# A helical minibinder against a cyanovirin-N domain-containing protein

An aspartate on a target helix marks this site, its negative charge ringed by lysine, glutamine and arginine from the 69-residue starting binder. The target is a cyanovirin-N domain-containing protein from Teratosphaeriaceae.

Target sequence: MHFTTPTLLLALAATLNASAIPSFTTILPPSALLAADYPNAVHCGQKNPAVNMAIDNFCNRENGHGQLANNLTIGTPWARNGVTHDGFRVSITGPNCPGNSRWVPAEYCNAQFHYLCAVRGGPMGAGEMEFGASGCQEWKIERL

Starting binder sequence: QMTPEEKKKSHAFYKYIKKQLYRYRKKLKNNPAKFEKFLRHMIAGVEPNGSEEMLSLRRKLEAILRKVR

This is the structural model for those sequences.
Amino acid sequence: MHFTTPTLLLALAATLNASAIPSFTTILPPSALLAADYPNAVHCGQKNPAVNMAIDNFCNRENGHGQLANNLTIGTPWARNGVTHDGFRVSITGPNCPGNSRWVPAEYCNAQFHYLCAVRGGPMGAGEMEFGASGCQEWKIERL
Amino acid sequence: QMTPEEKKKSHAFYKYIKKQLYRYRKKLKNNPAKFEKFLRHMIAGVEPNGSEEMLSLRRKLEAILRKVR
Repeated sequence: MHFTTPTLLLALAATLNASAIPSFTTILPPSALLAADYPNAVHCGQKNPAVNMAIDNFCNRENGHGQLANNLTIGTPWARNGVTHDGFRVSITGPNCPGNSRWVPAEYCNAQFHYLCAVRGGPMGAGEMEFGASGCQEWKIERL
Repeated sequence: QMTPEEKKKSHAFYKYIKKQLYRYRKKLKNNPAKFEKFLRHMIAGVEPNGSEEMLSLRRKLEAILRKVR
């Protein structure tokens, strides 16, 4: 109650209806996931730069003013079609994700794909993994 | 001593780091502590006995790091 971060962000009102926090099926805490992103990005790039570039193009797209987009939304053509680079494609699907599990902040997009590539993926960084509420998000790095 | 395949991967990684440097220099211009953390991780990821372009990139990153501190 006193530390339900309600003063922090329960302006988000995350009781029964929706979680205000990004949902993960992994055991990693959010701060450890983000803190590990730079080394995971390096390891992914050493493993397979093509995957690393696909992640970058997918998660760090720019708006029409040269600024990085803040979020991506599962169920849009961008997330579903993914981004391909040099024979590897990254994408996120989740047709049955509830509301808050359909948007992905760019920081988590980068961190979760870099983790998948560097830690969970095969020798070329390809693999798939679930995130979001009840694992509803399907994150994929595919070799084409 | 590098094979053509190793040179190709090294060059692709070099281009990736340059792109990230450009992006994060802009994105973190008001957060020098986080930019320093980024630089240290990128430097650690560049092999000290890599290609000449990678060694040159490493030296550039180190020079930028000195200016941030």

All structures and effects on binding described here are computed, not measured.

That aspartate is target Asp56. The binder's helix 1 runs past target Pro49, Asn52 and Met53 to reach it, while helix 2 lies against target Tyr38, Pro39 and Val42. Each mutant is made from, and compared with, the current lead: the best design so far, initially the starting binder.

## Contacts along both binder helices

The H41V mutant is predicted to bind the target worse than the starting design. Binder His41, in helix 2, rests against target Tyr38 and Pro39, and with valine no reliable bound arrangement emerges. A short, branched side chain may be a poor replacement for the flat ring.

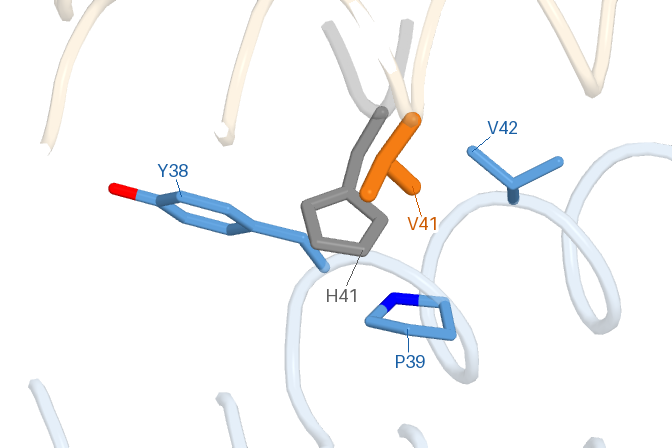
H41V beside target Tyr38, Pro39 and Val42, with the old side chain in gray, the new one in orange and target residues in blue. The close-ups each come from a single predicted structure, whose polar contacts are dashed; a bond that most other predictions lack is treated as absent in the text.

With R23K, the modelled complex forms far less readily. Binder Arg23, in helix 1, makes a salt bridge to target Asp56 and lies against Asn60 and Leu68. The lysine mutant keeps the charge but cannot be placed with confidence, suggesting that arginine's reach or broad guanidinium group matters.

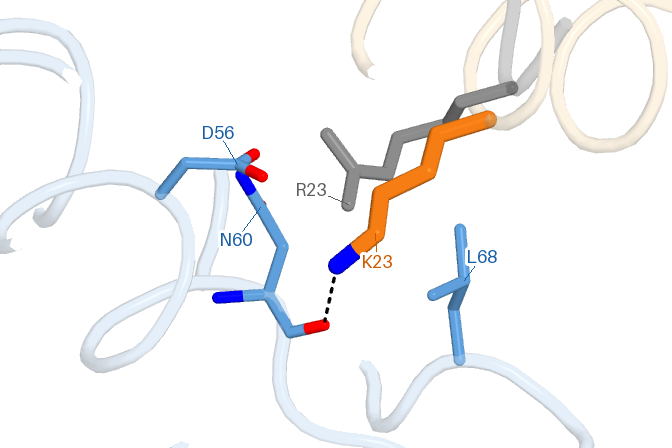
R23K with target Asp56, Asn60 and Leu68.

The binder carrying Y16E falls far short of the current lead in the prediction. Its Tyr16, in helix 1, hydrogen-bonds to target Asn52 and contacts Met53 and Asp56. Glutamate gives no dependable complex, plausibly because it removes a large ring and brings negative charge close to Asp56.

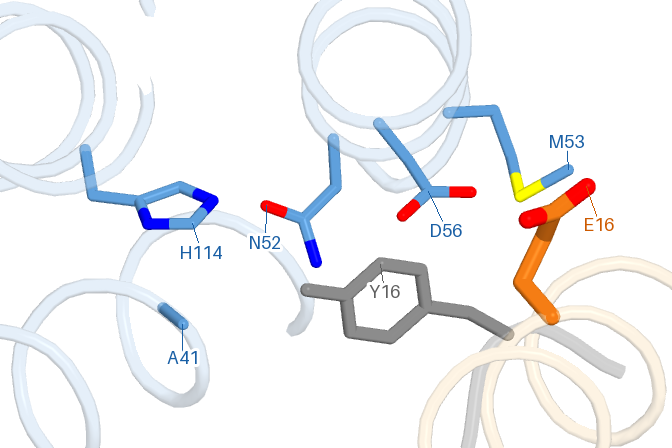
Y16E, overlaid on the earlier design's pose, near target Asn52, Met53 and Asp56.

## Helix 2 beside target Tyr38

Once K37P is introduced, the predicted interaction weakens sharply. Binder Lys37 only grazes target Ala35 and Tyr38, so there is little contact to lose, yet the mutant's placement becomes uncertain. Proline lacks the backbone amide hydrogen that a helix uses and probably distorts helix 2.

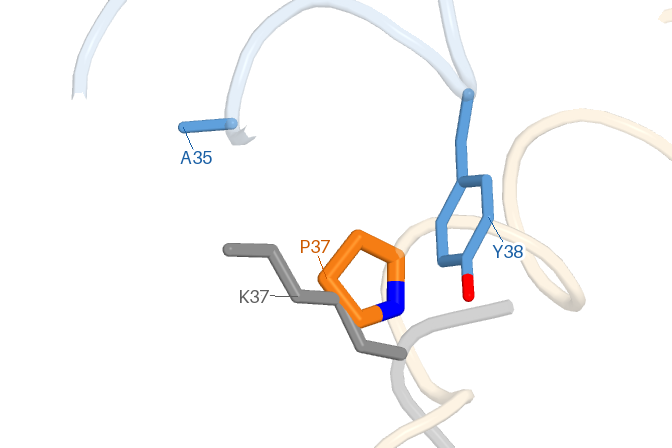
K37P, overlaid on the earlier design's pose, with target Ala35 and Tyr38.

K37E is expected to leave the binder holding the target far more tightly. Where lysine only brushed the target, Glu37 settles against Tyr38, and binder Lys34 gains contact with the same residue. An acid in this lysine-rich stretch may ease charge repulsion and steady helix 2. This mutant becomes the current lead.

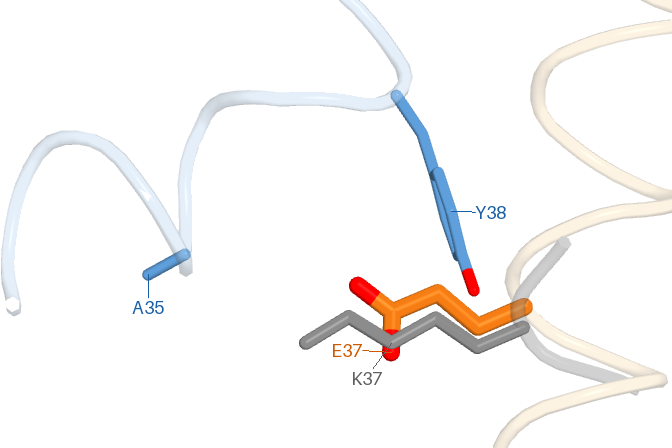
K37E with target Ala35 and Tyr38.

## Helix 1 across target Pro49 and Asp56

With R23N on the binder, computed affinity drops far below that of the current lead. Asparagine still touches target Leu68 but loses the Asp56 salt bridge and the Asn60 contact. A short, neutral side chain appears unable to span this patch as arginine does.

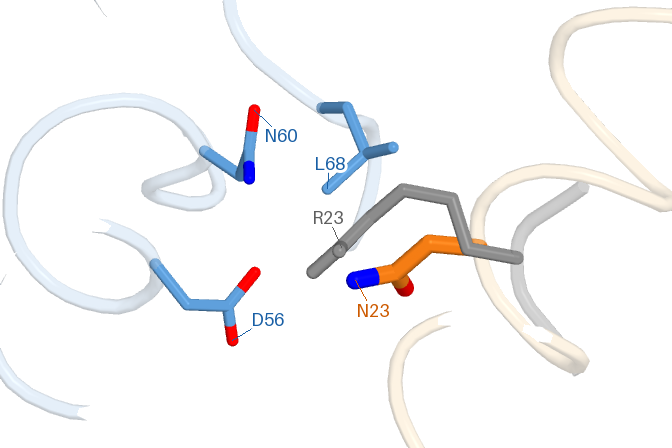
R23N with target Asp56, Asn60 and Leu68.

The F13Y mutant binds the target far worse, according to the prediction. Binder Phe13 lies over target Gly45, Gln46 and Pro49, and adding a hydroxyl leaves no trustworthy bound structure. The polar group may be hard to accommodate in this particular lead, but the contacts do not establish a cause.

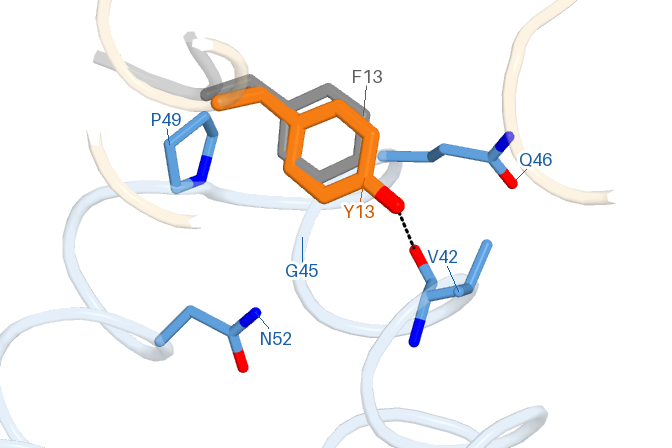
F13Y near target Gly45, Gln46 and Pro49.

After K19E, the complex is predicted to form much less readily. Binder Lys19 makes a salt bridge to target Asp56 and a hydrogen bond to Asn57, whereas the mutant finds no well-defined position on the target. Reversing the charge probably turns attraction to Asp56 into repulsion.

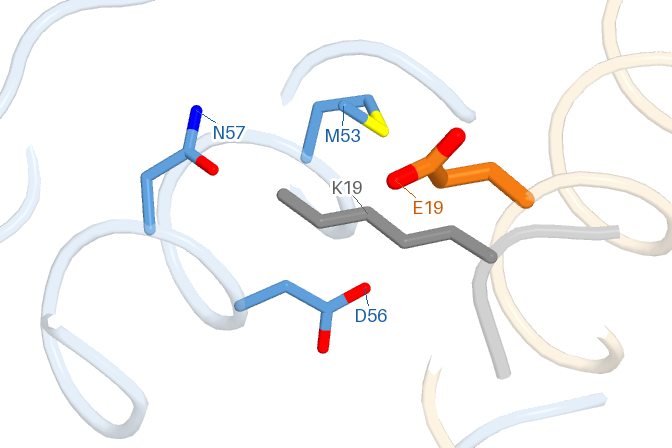
K19E with target Met53, Asp56 and Asn57.

Modelled with K19Q, the binder underperforms the current lead by a wide margin. Gln19 hydrogen-bonds to target Asp56 and Asn57 and touches Met53, while binder Arg23 adds packing against Asp56 and a hydrogen bond to the Asn60 backbone. The salt bridge from position 19 is gone, however. Taken with K19E, this suggests that neutral contacts cannot make up for the positive charge.

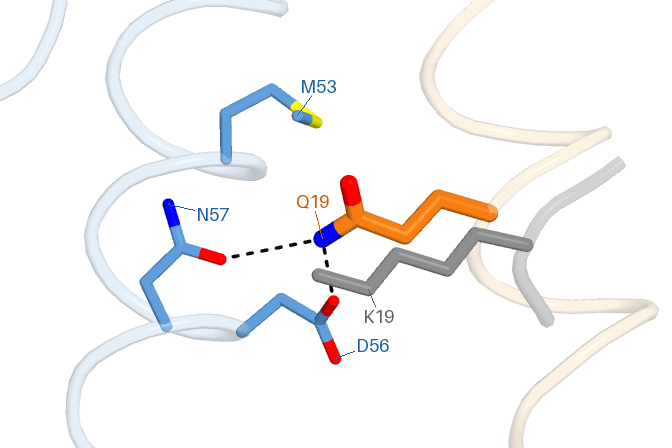
K19Q with target Met53, Asp56 and Asn57.

## The edges of the site

When H41Y is introduced, the modelled interaction weakens. Tyrosine meets target Tyr38 and Pro39 just as binder His41 does, so the contacts do not explain the loss. Since valine also ranks lower, histidine's particular size or polarity may suit this spot.

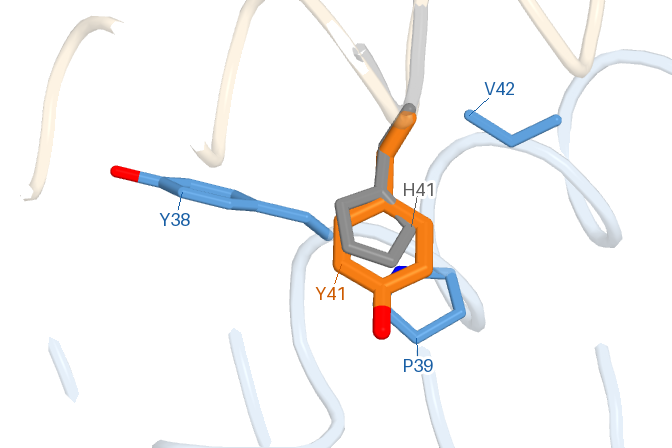
H41Y with target Tyr38, Pro39 and Val42.

K9L is predicted to leave the binder attached far less tightly. In the current lead, Lys9 of helix 1 hydrogen-bonds to the backbone of target Gln46 and Lys47 and leans on Pro49. Leucine has no side-chain donor for those backbone carbonyls, which may be why no convincing complex results.

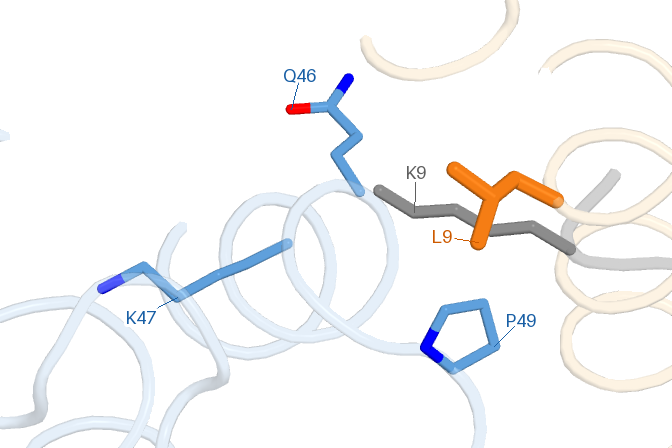
K9L with target Gln46, Lys47 and Pro49.

With R23K, this time alongside Glu37, predicted affinity decreases relative to the current lead. Here lysine keeps the salt bridge to target Asp56 but gives up arginine's contacts with Asn60 and Leu68. This supports the inference that position 23 contributes packing as well as charge.

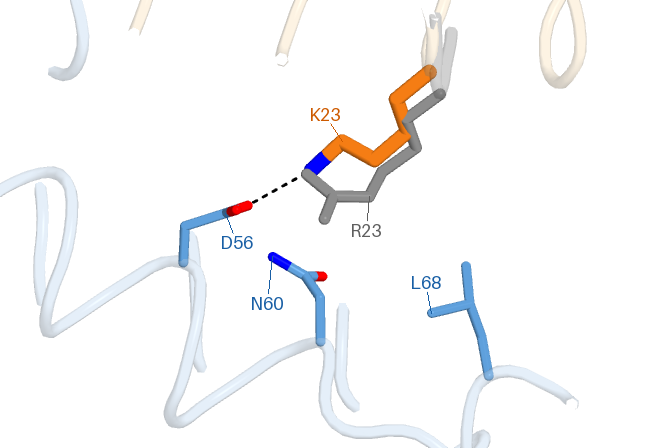
R23K beside target Asp56, Asn60 and Leu68.

The K9Y mutant is expected to bind the target far worse, and its position on the target is unresolved. Tyrosine can donate a hydrogen bond, but its rigid ring probably cannot present that donor to the Gln46 and Lys47 backbone as flexible, charged lysine does. The current lead still carries only K37E.

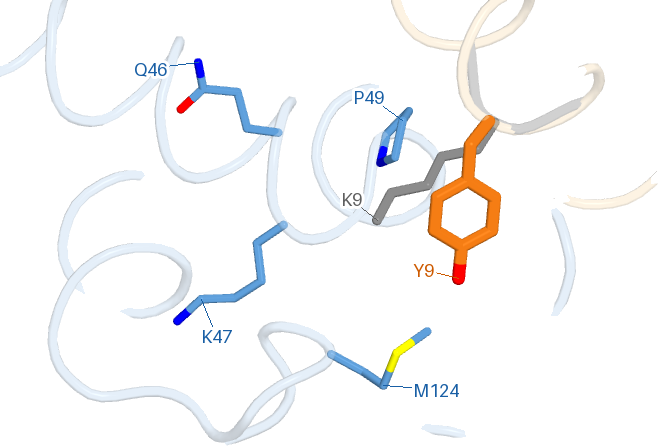
K9Y, overlaid on the earlier design's pose, near target Gln46, Lys47 and Pro49.

## The aromatic centre and the surroundings of target Tyr38

With Y16W, the computed complex forms more readily. In the current lead, binder Tyr16 rests on target Asn52 and Met53, without the hydrogen bond it makes in the starting design. Tryptophan keeps both contacts and also reaches target Ala41, so its larger ring probably fills the space better. Y16W joins K37E in the lead.

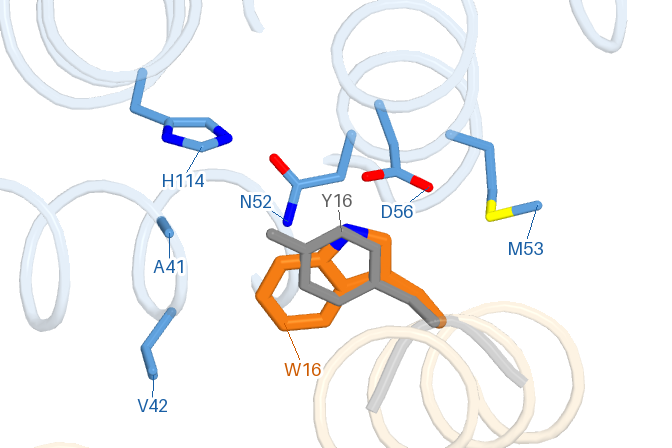
Y16W near target Ala41, Asn52 and Met53.

Carrying K27Y, the binder is predicted to perform far below the current lead. Its Lys27, in helix 1, has no lasting contact with the target, yet the mutant yields no reliable bound structure. Direct contacts cannot account for this, although lost long-range attraction or the bulk of the ring might contribute.

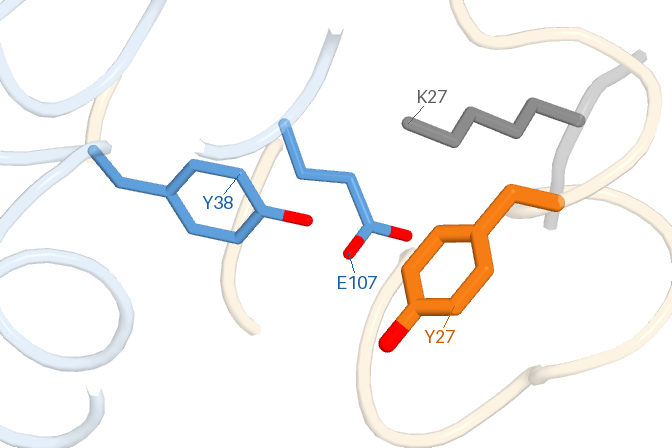
K27Y, overlaid on the earlier design's pose, with target Tyr38 and Glu107.

Once F13Y is introduced into the lead containing Trp16, the predicted interaction stays about the same. Tyr13 covers target Gly45, Gln46 and Pro49 as phenylalanine does. The same substitution is very costly beside binder Tyr16, so tolerance of the hydroxyl appears to depend on this neighbour, one helical turn away. The lead keeps Phe13.

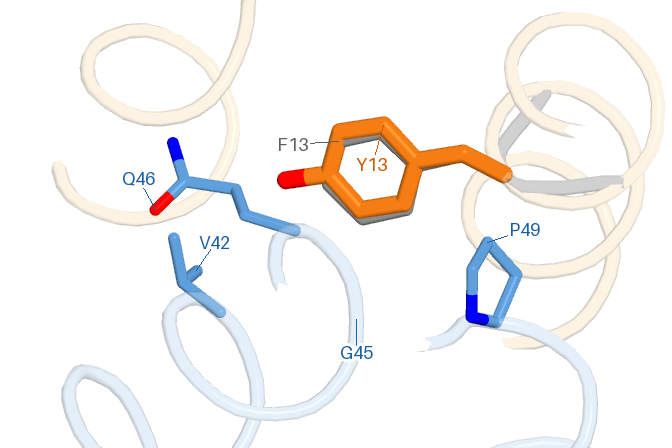
F13Y with target Val42, Gly45, Gln46 and Pro49.

Y24E leaves the binder gripping the target more tightly in the prediction. Binder Tyr24, in helix 1, sits against target Tyr38, and glutamate replaces that packing with a hydrogen bond. A carboxylate is a good acceptor for a tyrosine hydroxyl, which may explain the gain. The substitution is carried forward with K37E and Y16W.

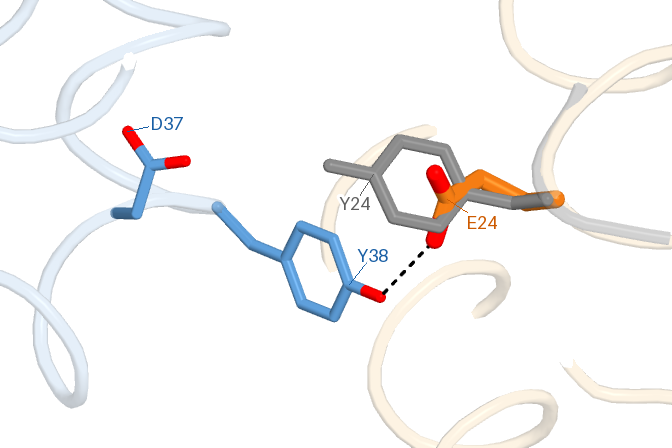
Y24E with target Asp37 and Tyr38.

With K34R on the binder, computed affinity roughly matches that of the current lead. Lys34, in helix 2, lies against target Tyr38, and arginine does likewise. Either long, positive side chain seems adequate, and the lead retains lysine.

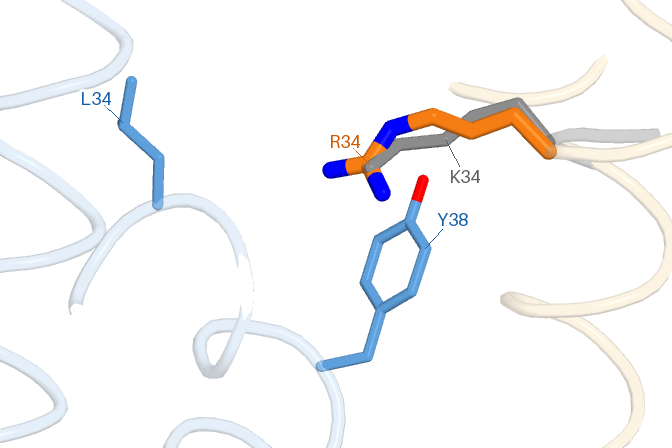
K34R with target Leu34 and Tyr38.

## The whole interface

The highest-ranked design is Y16W/Y24E/K37E. It is predicted to bind far better than the starting design, and its interface is modelled with confidence.

Final binder sequence: QMTPEEKKKSHAFYKWIKKQLYRERKKLKNNPAKFEEFLRHMIAGVEPNGSEEMLSLRRKLEAILRKVR

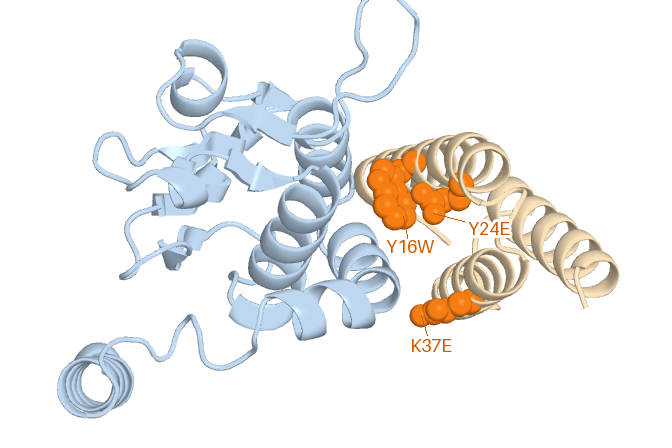
The whole final complex, with the target in pale blue, the binder in pale orange and the Y16W/Y24E/K37E side chains as orange spheres.

Around target Asp56, the predictions favor long, positive side chains: binder Lys19, which also reaches target Asn57, and Arg23, which also covers Asn60 and Leu68. Further along helix 1, they favor Lys9 as a donor to the backbone of target Gln46 and Lys47. Between these polar anchors they prefer aromatic rings, with binder Trp16 against target Ala41, Asn52 and Met53, and Phe13 over Gly45, Gln46 and Pro49.

Around target Tyr38, the favored arrangement is a hydrogen bond from binder Glu24, with packing from Glu37, His41 and either lysine or arginine at position 34. Binder Ala12, Gln20, Phe38, Met42 and Gly45 also contact the target, but their preferences remain untested.

The predictions argue against neutral or acidic replacements at binder position 19, shorter side chains at 23, leucine or tyrosine at 9, glutamate at 16, and valine or tyrosine at 41. Tyrosine at 13 is tolerated beside Trp16 but not beside Tyr16. They also disfavor proline at 37 and tyrosine at 27, so a position with little target contact should not be assumed free to change.